Client: The site on my target, a DUF4440 domain-containing protein from Microbacterium, has a tryptophan on one of its strands. I have a 75-residue minibinder that lies across it.

The target sequence is MTPADLIERHVEAVLARIRADAQLSDDVFEGDVTGDPERYVNVWHDTGFFEPRSILGEHQDVDITFTIHSVGDNRWQATWVDGRVLAALNDVVLEVPGRRCWKLQPAGSQPVQKDDDVQPVKFFAVRRFVLHSTPKETP

The starting binder is DRDEREALRLFRRVQRRFDEFLFRGRTLRTINRFFRAFQEFERFYLNSSDPFVRRLFRRAYRLFRRADYDFYYER

Backbone model:
Amino acid sequence: MTPADLIERHVEAVLARIRADAQLSDDVFEGDVTGDPERYVNVWHDTGFFEPRSILGEHQDVDITFTIHSVGDNRWQATWVDGRVLAALNDVVLEVPGRRCWKLQPAGSQPVQKDDDVQPVKFFAVRRFVLHSTPKETP
Amino acid sequence: DRDEREALRLFRRVQRRFDEFLFRGRTLRTINRFFRAFQEFERFYLNSSDPFVRRLFRRAYRLFRRADYDFYYER
């Protein structure tokens, strides 16, 4: 298992959690948005910067920051999408095989903003969570 | 070194997308293109033990922190 593959397992768990909401399920994307959805969620992630010794010292301990765009055709719709994302992720401990995940920690949000670089115009909200994960102890 | 050439290619893409974000408008399109380039380099960085790759990624990470602050907090 490469470090990048380990990170992707956590990303997949976050995506699956949001996709469990039947109102969003087909409109949750990882980075690249496909089609031309009216409303959607787009999930970005990053793991920050690690010095080699820090990575080895915490051997496969990870902190992943998720930046989530909640997008719609008007302010109300973007707000609605964001509210469902919050409901899906707030106070959640994700299930990732072989991992001990801590409760997702809110890491900020931004009010709905207009993006008029696209036609039709889109509105978006931004919400962040940090996921801390460590290896499970052996039984 | 093949890994070092790839890191340079990925870093130059991060720089280009960062410049687009700064100078062509701070929008969903430009931030997403920047985040995509950054994420591709991050994936490569996570799988590398080469000190040159890590040093170059540190520079990319500083650009990421700037873009993140400018898009979400200085708008």
């Amino acid at each position: 298992m490469t470090p990048a593959d380990l990170i992707e397992r956590h990303v997949e768990a976050v995506l699956a959690r949001i996709r469990a909401d039947a109102q969003l399920s087909d409109d949750v994307f990882e980075g690249d948005v496909t089609g031309d959805p009216e409303r959607y969620v787009n999930v970005w992630h990053d793991t920050g910067f690690f010095e080699p010794r820090s990575i080895l010292g915490e051997h496969q301990d990870v902190d992943i920051t998720f930046t989530i765009h909640s997008v719609g055709d008007n302010r109300w719709q973007a707000t609605w999408v964001d509210g469902r994302v919050l409901a899906a992720l707030n106070d959640v401990v994700l299930e990732v095989p072989g991992r001990r995940c801590w409760k997702l920690q809110p890491a900020g949000s931004q009010p709905v903003q207009k993006d008029d670089d696209v036609q039709p115009v889109k509105f978006f909200a931004v919400r962040r969570f940090v996921l801390h994960s460590t290896p499970k102890e052996t039984p | 070194d093949r890994d070092e050439r790839e890191a340079l290619r990925l870093f130059r893409r991060v720089q280009r997308r960062f410049d687009e974000f700064l100078f062509r408008g701070r929008t969903l399109r430009t931030i997403n293109r920047f985040f995509r380039a950054f994420q591709e380099f991050e994936r490569f960085y996570l799988n590398s033990s080469d000190p040159f790759v890590r040093r170059l990624f540190r520079r990319a990470y500083r650009l990421f922190r700037r873009a993140d602050y400018d898009f979400y907090y200085e708008r």

Consultant: That is the target's Trp44, which meets the binder's second helix. The structures we discuss are computed rather than measured, as is every verdict on whether a mutation helps binding, harms it or leaves it alone.

Client: Each step mutates the best design so far. What does p.Leu28Arg do, in the second helix?

Consultant: It is predicted to weaken binding greatly. The binder's Leu28 nestles among the target's His69, Val71, Asp115 and Phe124, whereas the arginine variant has no reliable modelled placement. A long, charged side chain probably suits this largely nonpolar patch poorly. Leucine stays.

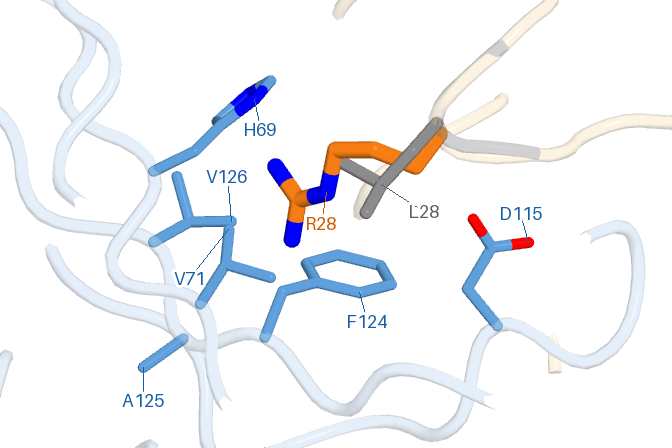
The p.Leu28Arg variant is overlaid on the earlier pose near target His69, Val71, Asp115 and Phe124, with the old side chain gray, the new one orange and target residues blue. These views use one predicted model apiece and draw its polar contacts as dashes; the discussion ignores those that don't recur across predictions.

Client: What about p.Arg58Ala, in the third helix?

Consultant: That comes out ahead in the prediction. Arginine and alanine both rest against the target's Phe49, so the contacts don't explain the gain, though shedding a positive charge in this arginine-rich binder may help. Ala58 is carried forward.

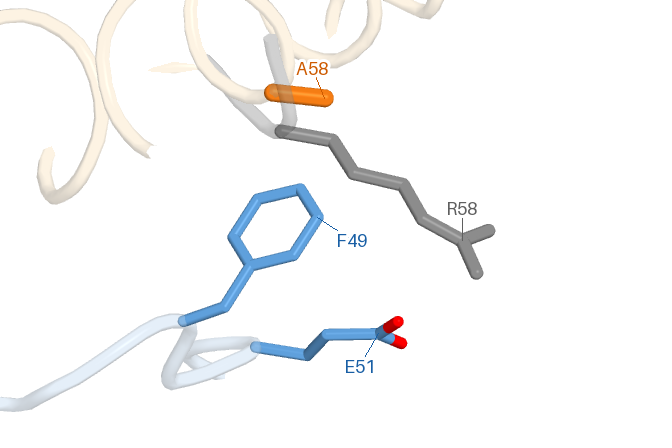
Binder p.Arg58Ala is shown with target Phe49 and Glu51.

Client: And p.Tyr45Thr, in the second helix?

Consultant: Predicted affinity decreases. The binder's Tyr45 lies against the target's Phe49 and hydrogen-bonds to the backbone of its Phe50. Threonine, presumably too short to reach that loop, makes no lasting contact. Other contacts shift too, with binder Tyr61 leaving target Gly48 and binder Phe64 leaving target Asp46. Tyrosine remains.

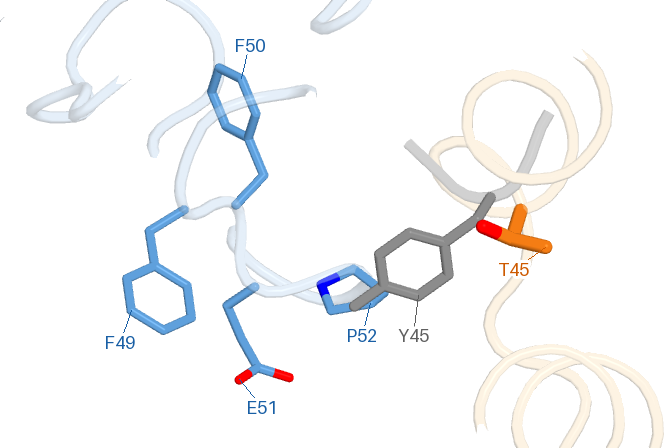
Binder p.Tyr45Thr appears beside the target loop from Phe49 to Pro52.

Client: How does p.Phe57Tyr fare, in the third helix?

Consultant: It comes out about level in the prediction. The ring still meets the target's Phe49, and the added hydroxyl bonds to the backbone of its Gly48. However, binder Tyr45 loses its own contact with that phenylalanine, which may offset the new bond. Phe57 stays.

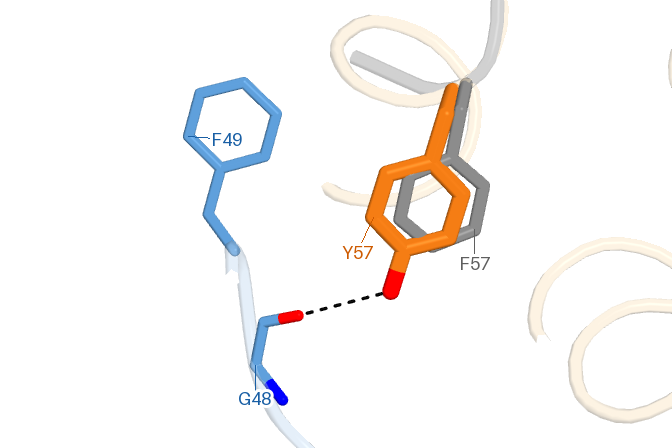
Target Gly48 and Phe49 are drawn with binder p.Phe57Tyr.

Client: What happens with p.Glu42Gln, in the second helix?

Consultant: Predicted affinity increases. The binder's glutamate hydrogen-bonds to the side chain and backbone of the target's Thr47, but sits against the target's Asp46, another negative charge. Glutamine keeps those bonds and likely relieves the repulsion. It also settles against that threonine, while binder Gln39 gains a bond to the backbone of target His45 and binder Leu46 reaches target Ile7. Gln42 joins Ala58 in the best design so far.

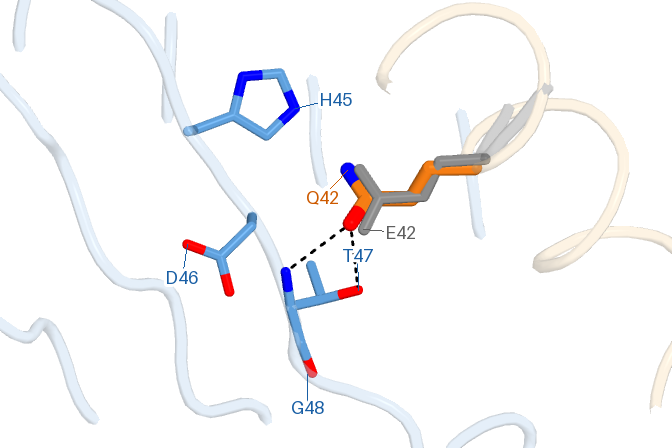
Binder p.Glu42Gln is shown with target His45, Asp46, Thr47 and Gly48.

Client: And p.Phe35Leu, in the same helix?

Consultant: This mutation is predicted to strengthen binding. Both side chains press against the target's Trp44, so the contacts offer no clear reason. Leucine keeps the surface nonpolar and may fit beside the large indole ring more comfortably. Leu35 is carried forward with Gln42 and Ala58.

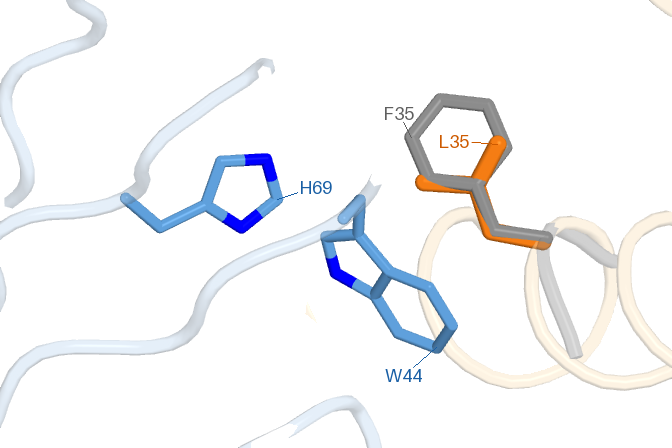
Target Trp44 and His69 are drawn beside binder p.Phe35Leu.

Client: Back at position 28, what does p.Leu28Ser do?

Consultant: It comes out far behind in the prediction. Serine hydrogen-bonds to the target's Asp115, as the leucine's backbone does by now, but gives up the packing against target His69, Val71 and Phe124. Together with the arginine result, this suggests that the patch needs nonpolar bulk. Leu28 stays.

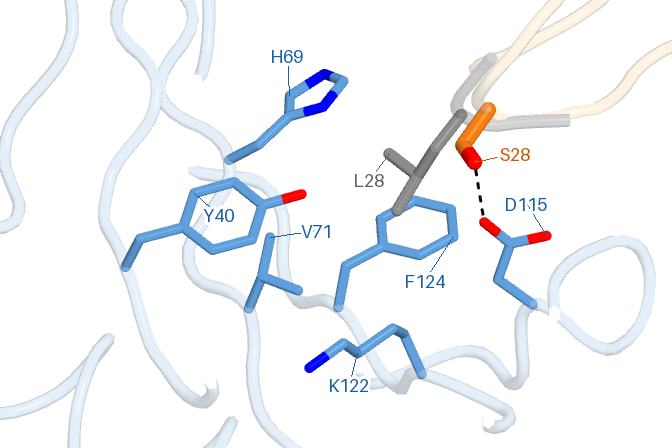
Binder p.Leu28Ser is shown among target residues including His69, Val71, Asp115 and Phe124.

Client: What about p.Arg36Tyr, further along that helix?

Consultant: Predicted affinity is essentially unchanged. The binder's Arg36 forms a salt bridge with the target's Asp32 and leans on its Trp44. Tyrosine keeps only the tryptophan contact, so the bridge seems dispensable, or the ring compensates for it. Arginine is retained.

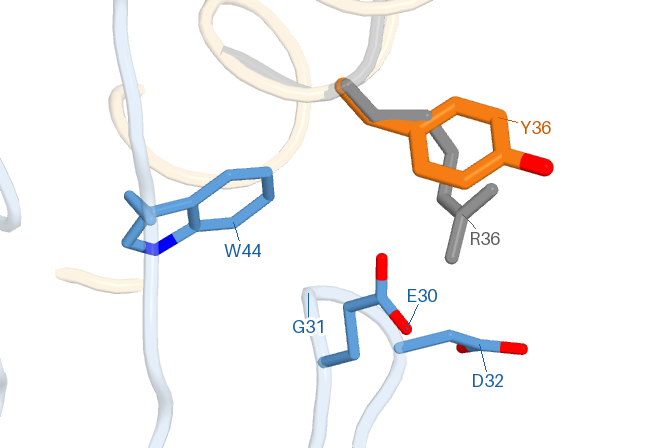
Binder p.Arg36Tyr appears with target Glu30, Gly31, Asp32 and Trp44.

Client: And p.Arg43Ser, also in the second helix?

Consultant: The prediction puts it about even. Binder Arg43 rests on the target's Ala4 and pairs with its Asp5 and Glu8, while serine merely grazes the alanine. Such salt bridges may add little because water competes for the charges. Binder Tyr45 also regains its bond to the backbone of target Phe50, which the best design so far lacks. Arg43 stays.

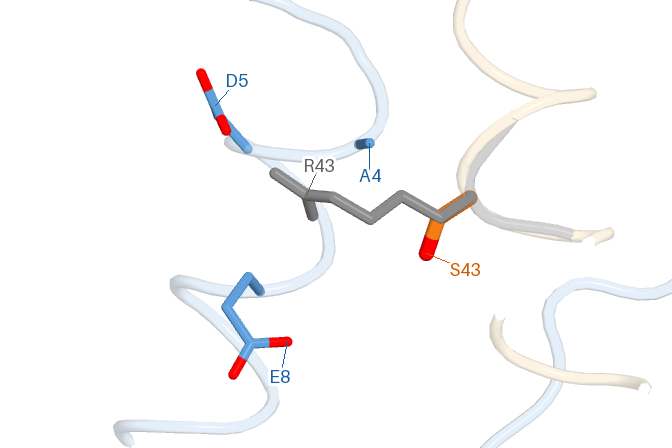
Target Ala4, Asp5 and Glu8 are shown with binder p.Arg43Ser.

Client: How does p.Ala58Gln compare, in the third helix?

Consultant: It is predicted to leave binding much as it is. Glutamine touches the target's Phe49 just as alanine does, although binder Tyr72 loses its packing on target His69. Since a longer neutral side chain is tolerated, the earlier gain may owe more to removing arginine than to being small. Ala58 remains.

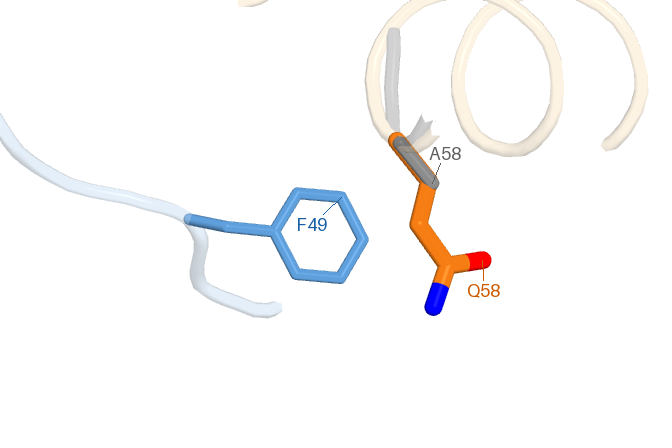
Binder p.Ala58Gln is drawn next to target Phe49.

Client: What does p.Arg75Leu do, at the binder's C-terminus?

Consultant: Predicted affinity holds about steady. The arginine lies against the target's Gln113 and hydrogen-bonds to it and to the backbone of its Lys114. Leucine only brushes the glutamine. Chain ends are often mobile, which could make these bonds cheap to lose. Arg75 is kept.

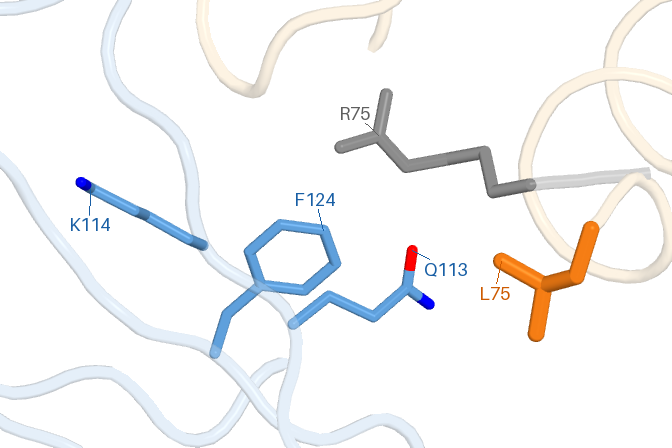
Binder p.Arg75Leu is shown with target Gln113, Lys114 and Phe124.

Client: And p.Thr27Ser, in the loop before the second helix?

Consultant: It comes out neither ahead nor behind in the prediction. Both residues touch the target's Asp117, so threonine's extra methyl group apparently matters little. Thr27 stays.

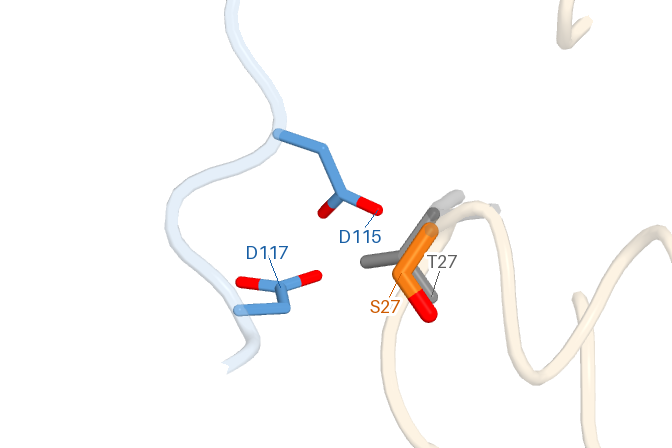
Target Asp115 and Asp117 appear beside binder p.Thr27Ser.

Client: What about p.Leu46Asp, late in the second helix?

Consultant: Predicted affinity decreases sharply. The binder's Leu46 covers Ala4 and Ile7 on a target helix, and aspartate holds no stable contact there. A carboxylate probably cannot offset the cost of shedding water against those nonpolar side chains. Other contacts go too, including the bond from binder Arg54 to the backbone of target Phe50. Leucine remains.

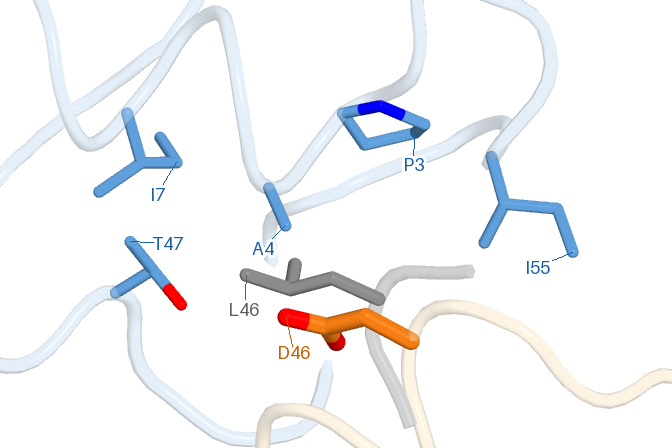
Binder p.Leu46Asp is shown with target Pro3, Ala4, Ile7, Thr47 and Ile55.

Client: How does p.Tyr72His fare, in the third helix?

Consultant: It is predicted to weaken binding substantially. Binder Tyr72 spreads over the target's Thr67, His69 and Val126 and hydrogen-bonds to that histidine. The replacement keeps the bond and adds one to target Arg128, but packs only against the valine. Binder Arg75 also loses its bond to target Gln113. The larger ring's coverage seems worth more than the added hydrogen bond, and Tyr72 stays.

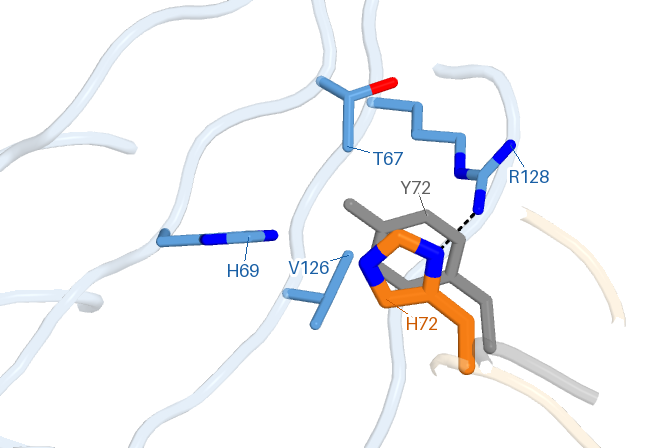
Target Thr67, His69, Val126 and Arg128 are drawn around binder p.Tyr72His.

Client: And p.Asn47Asp, late in the second helix?

Consultant: Predicted affinity hardly moves. The binder's asparagine touches the target's Thr2 and bonds to the backbone of its Ala4. Aspartate keeps both, adding a hydrogen bond to the threonine and packing against the alanine. Either residue can plausibly accept a bond at the start of this target helix, and the extras bring no evident benefit. Asn47 is retained.

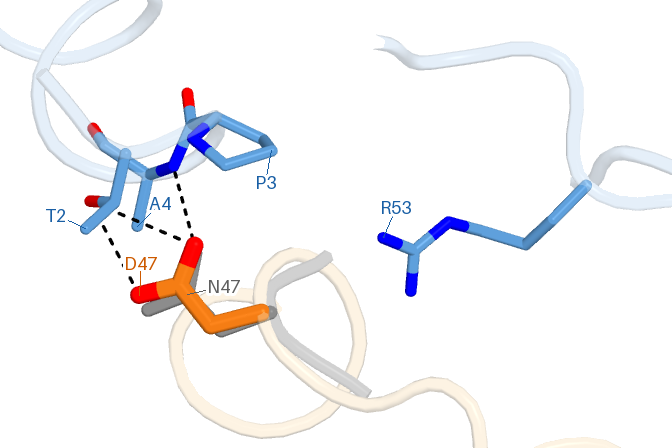
Binder p.Asn47Asp appears with target Thr2, Pro3, Ala4 and Arg53.

Client: What happens with p.Gln39Ser, midway along that helix?

Consultant: The two come out about equal in the prediction. Binder Gln39 lies against the target's Trp44 and His45, bonding to the histidine's side chain and backbone, while serine scarcely reaches either. Binder Gln42 takes over the bond to that backbone, which may cushion the loss. Gln39 stays.

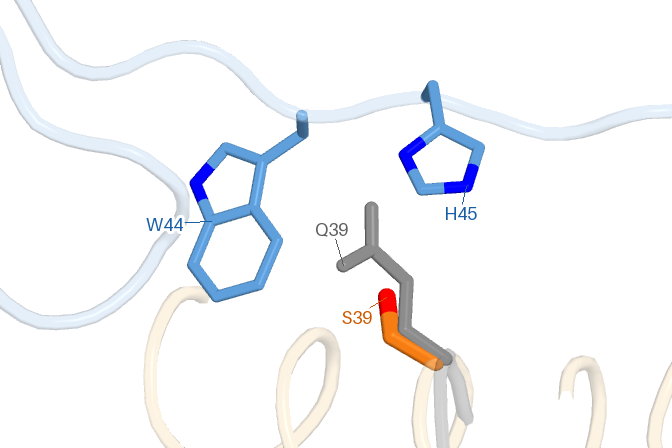
Target Trp44 and His45 are shown with binder p.Gln39Ser.

Client: And p.Asn32Leu, earlier in the same helix?

Consultant: That falls far behind in the prediction. The binder's Asn32 both touches and hydrogen-bonds to the target's Trp44, and leucine keeps only the packing. Further along, contacts rearrange: binder Gln42 stops packing on target Asp46 and Thr47, and binder Asn47 loses its bond to target Ala4. The bond to the tryptophan may therefore help position the whole helix. Asparagine remains.

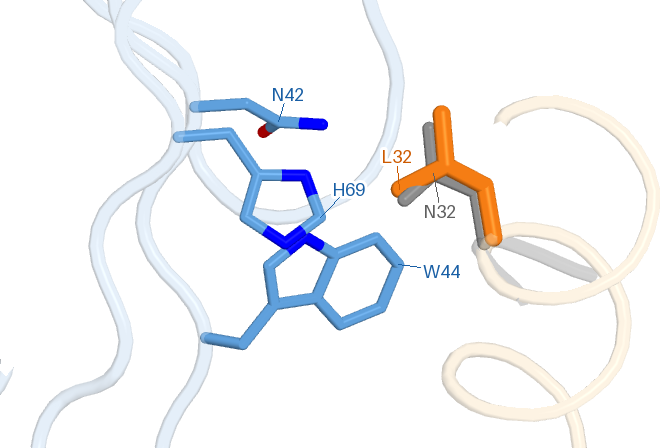
Binder p.Asn32Leu is drawn with target Asn42, Trp44 and His69.

Client: Which design is best overall?

Consultant: The one combining p.Phe35Leu, p.Glu42Gln and p.Arg58Ala. It comes out far ahead of the starting binder in the prediction, and its interface is modelled with confidence, though whether it really binds is unknown.

Its sequence is DRDEREALRLFRRVQRRFDEFLFRGRTLRTINRFLRAFQEFQRFYLNSSDPFVRRLFARAYRLFRRADYDFYYER

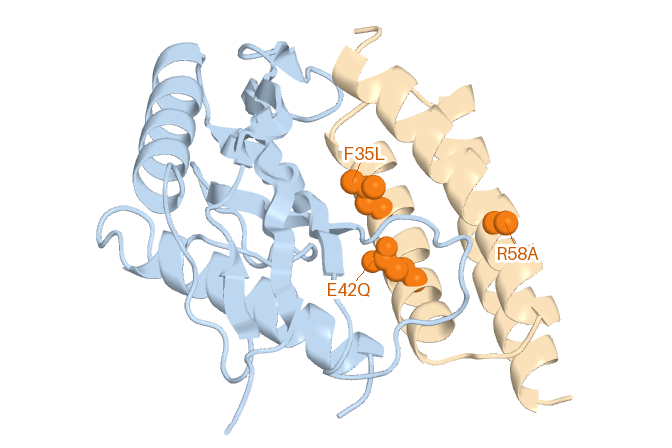
The final complex has the target in pale blue, the binder in pale orange and the side chains that differ from the start as orange spheres.

Client: So what does this target want from a binder?

Consultant: The predictions favor well-fitted nonpolar packing with a few well-placed neutral hydrogen bonds. They favor leucine at binder position 28 against the target's His69, Val71 and Phe124, and at binder position 46 against its Ala4 and Ile7. They favor tyrosine at binder position 72 across the target's strands, and at binder position 45 beside its Phe49 loop. The target's Trp44 is best served by a hydrogen-bonding asparagine at binder position 32 and by leucine rather than phenylalanine at 35. Near the target's Asp46, binder position 42 does better with a neutral amide, and binder position 58 does equally well with alanine or glutamine.

Binder positions 27, 36, 39, 43, 47, 57 and 75 each tolerate the one substitution tried, even where it removes salt bridges or hydrogen bonds. What the predictions disfavor in the binder is a charged or small polar residue in place of Leu28, an acid at 42 or 46, arginine at 58, a smaller side chain in place of Tyr45 or Tyr72, and a purely nonpolar replacement for Asn32.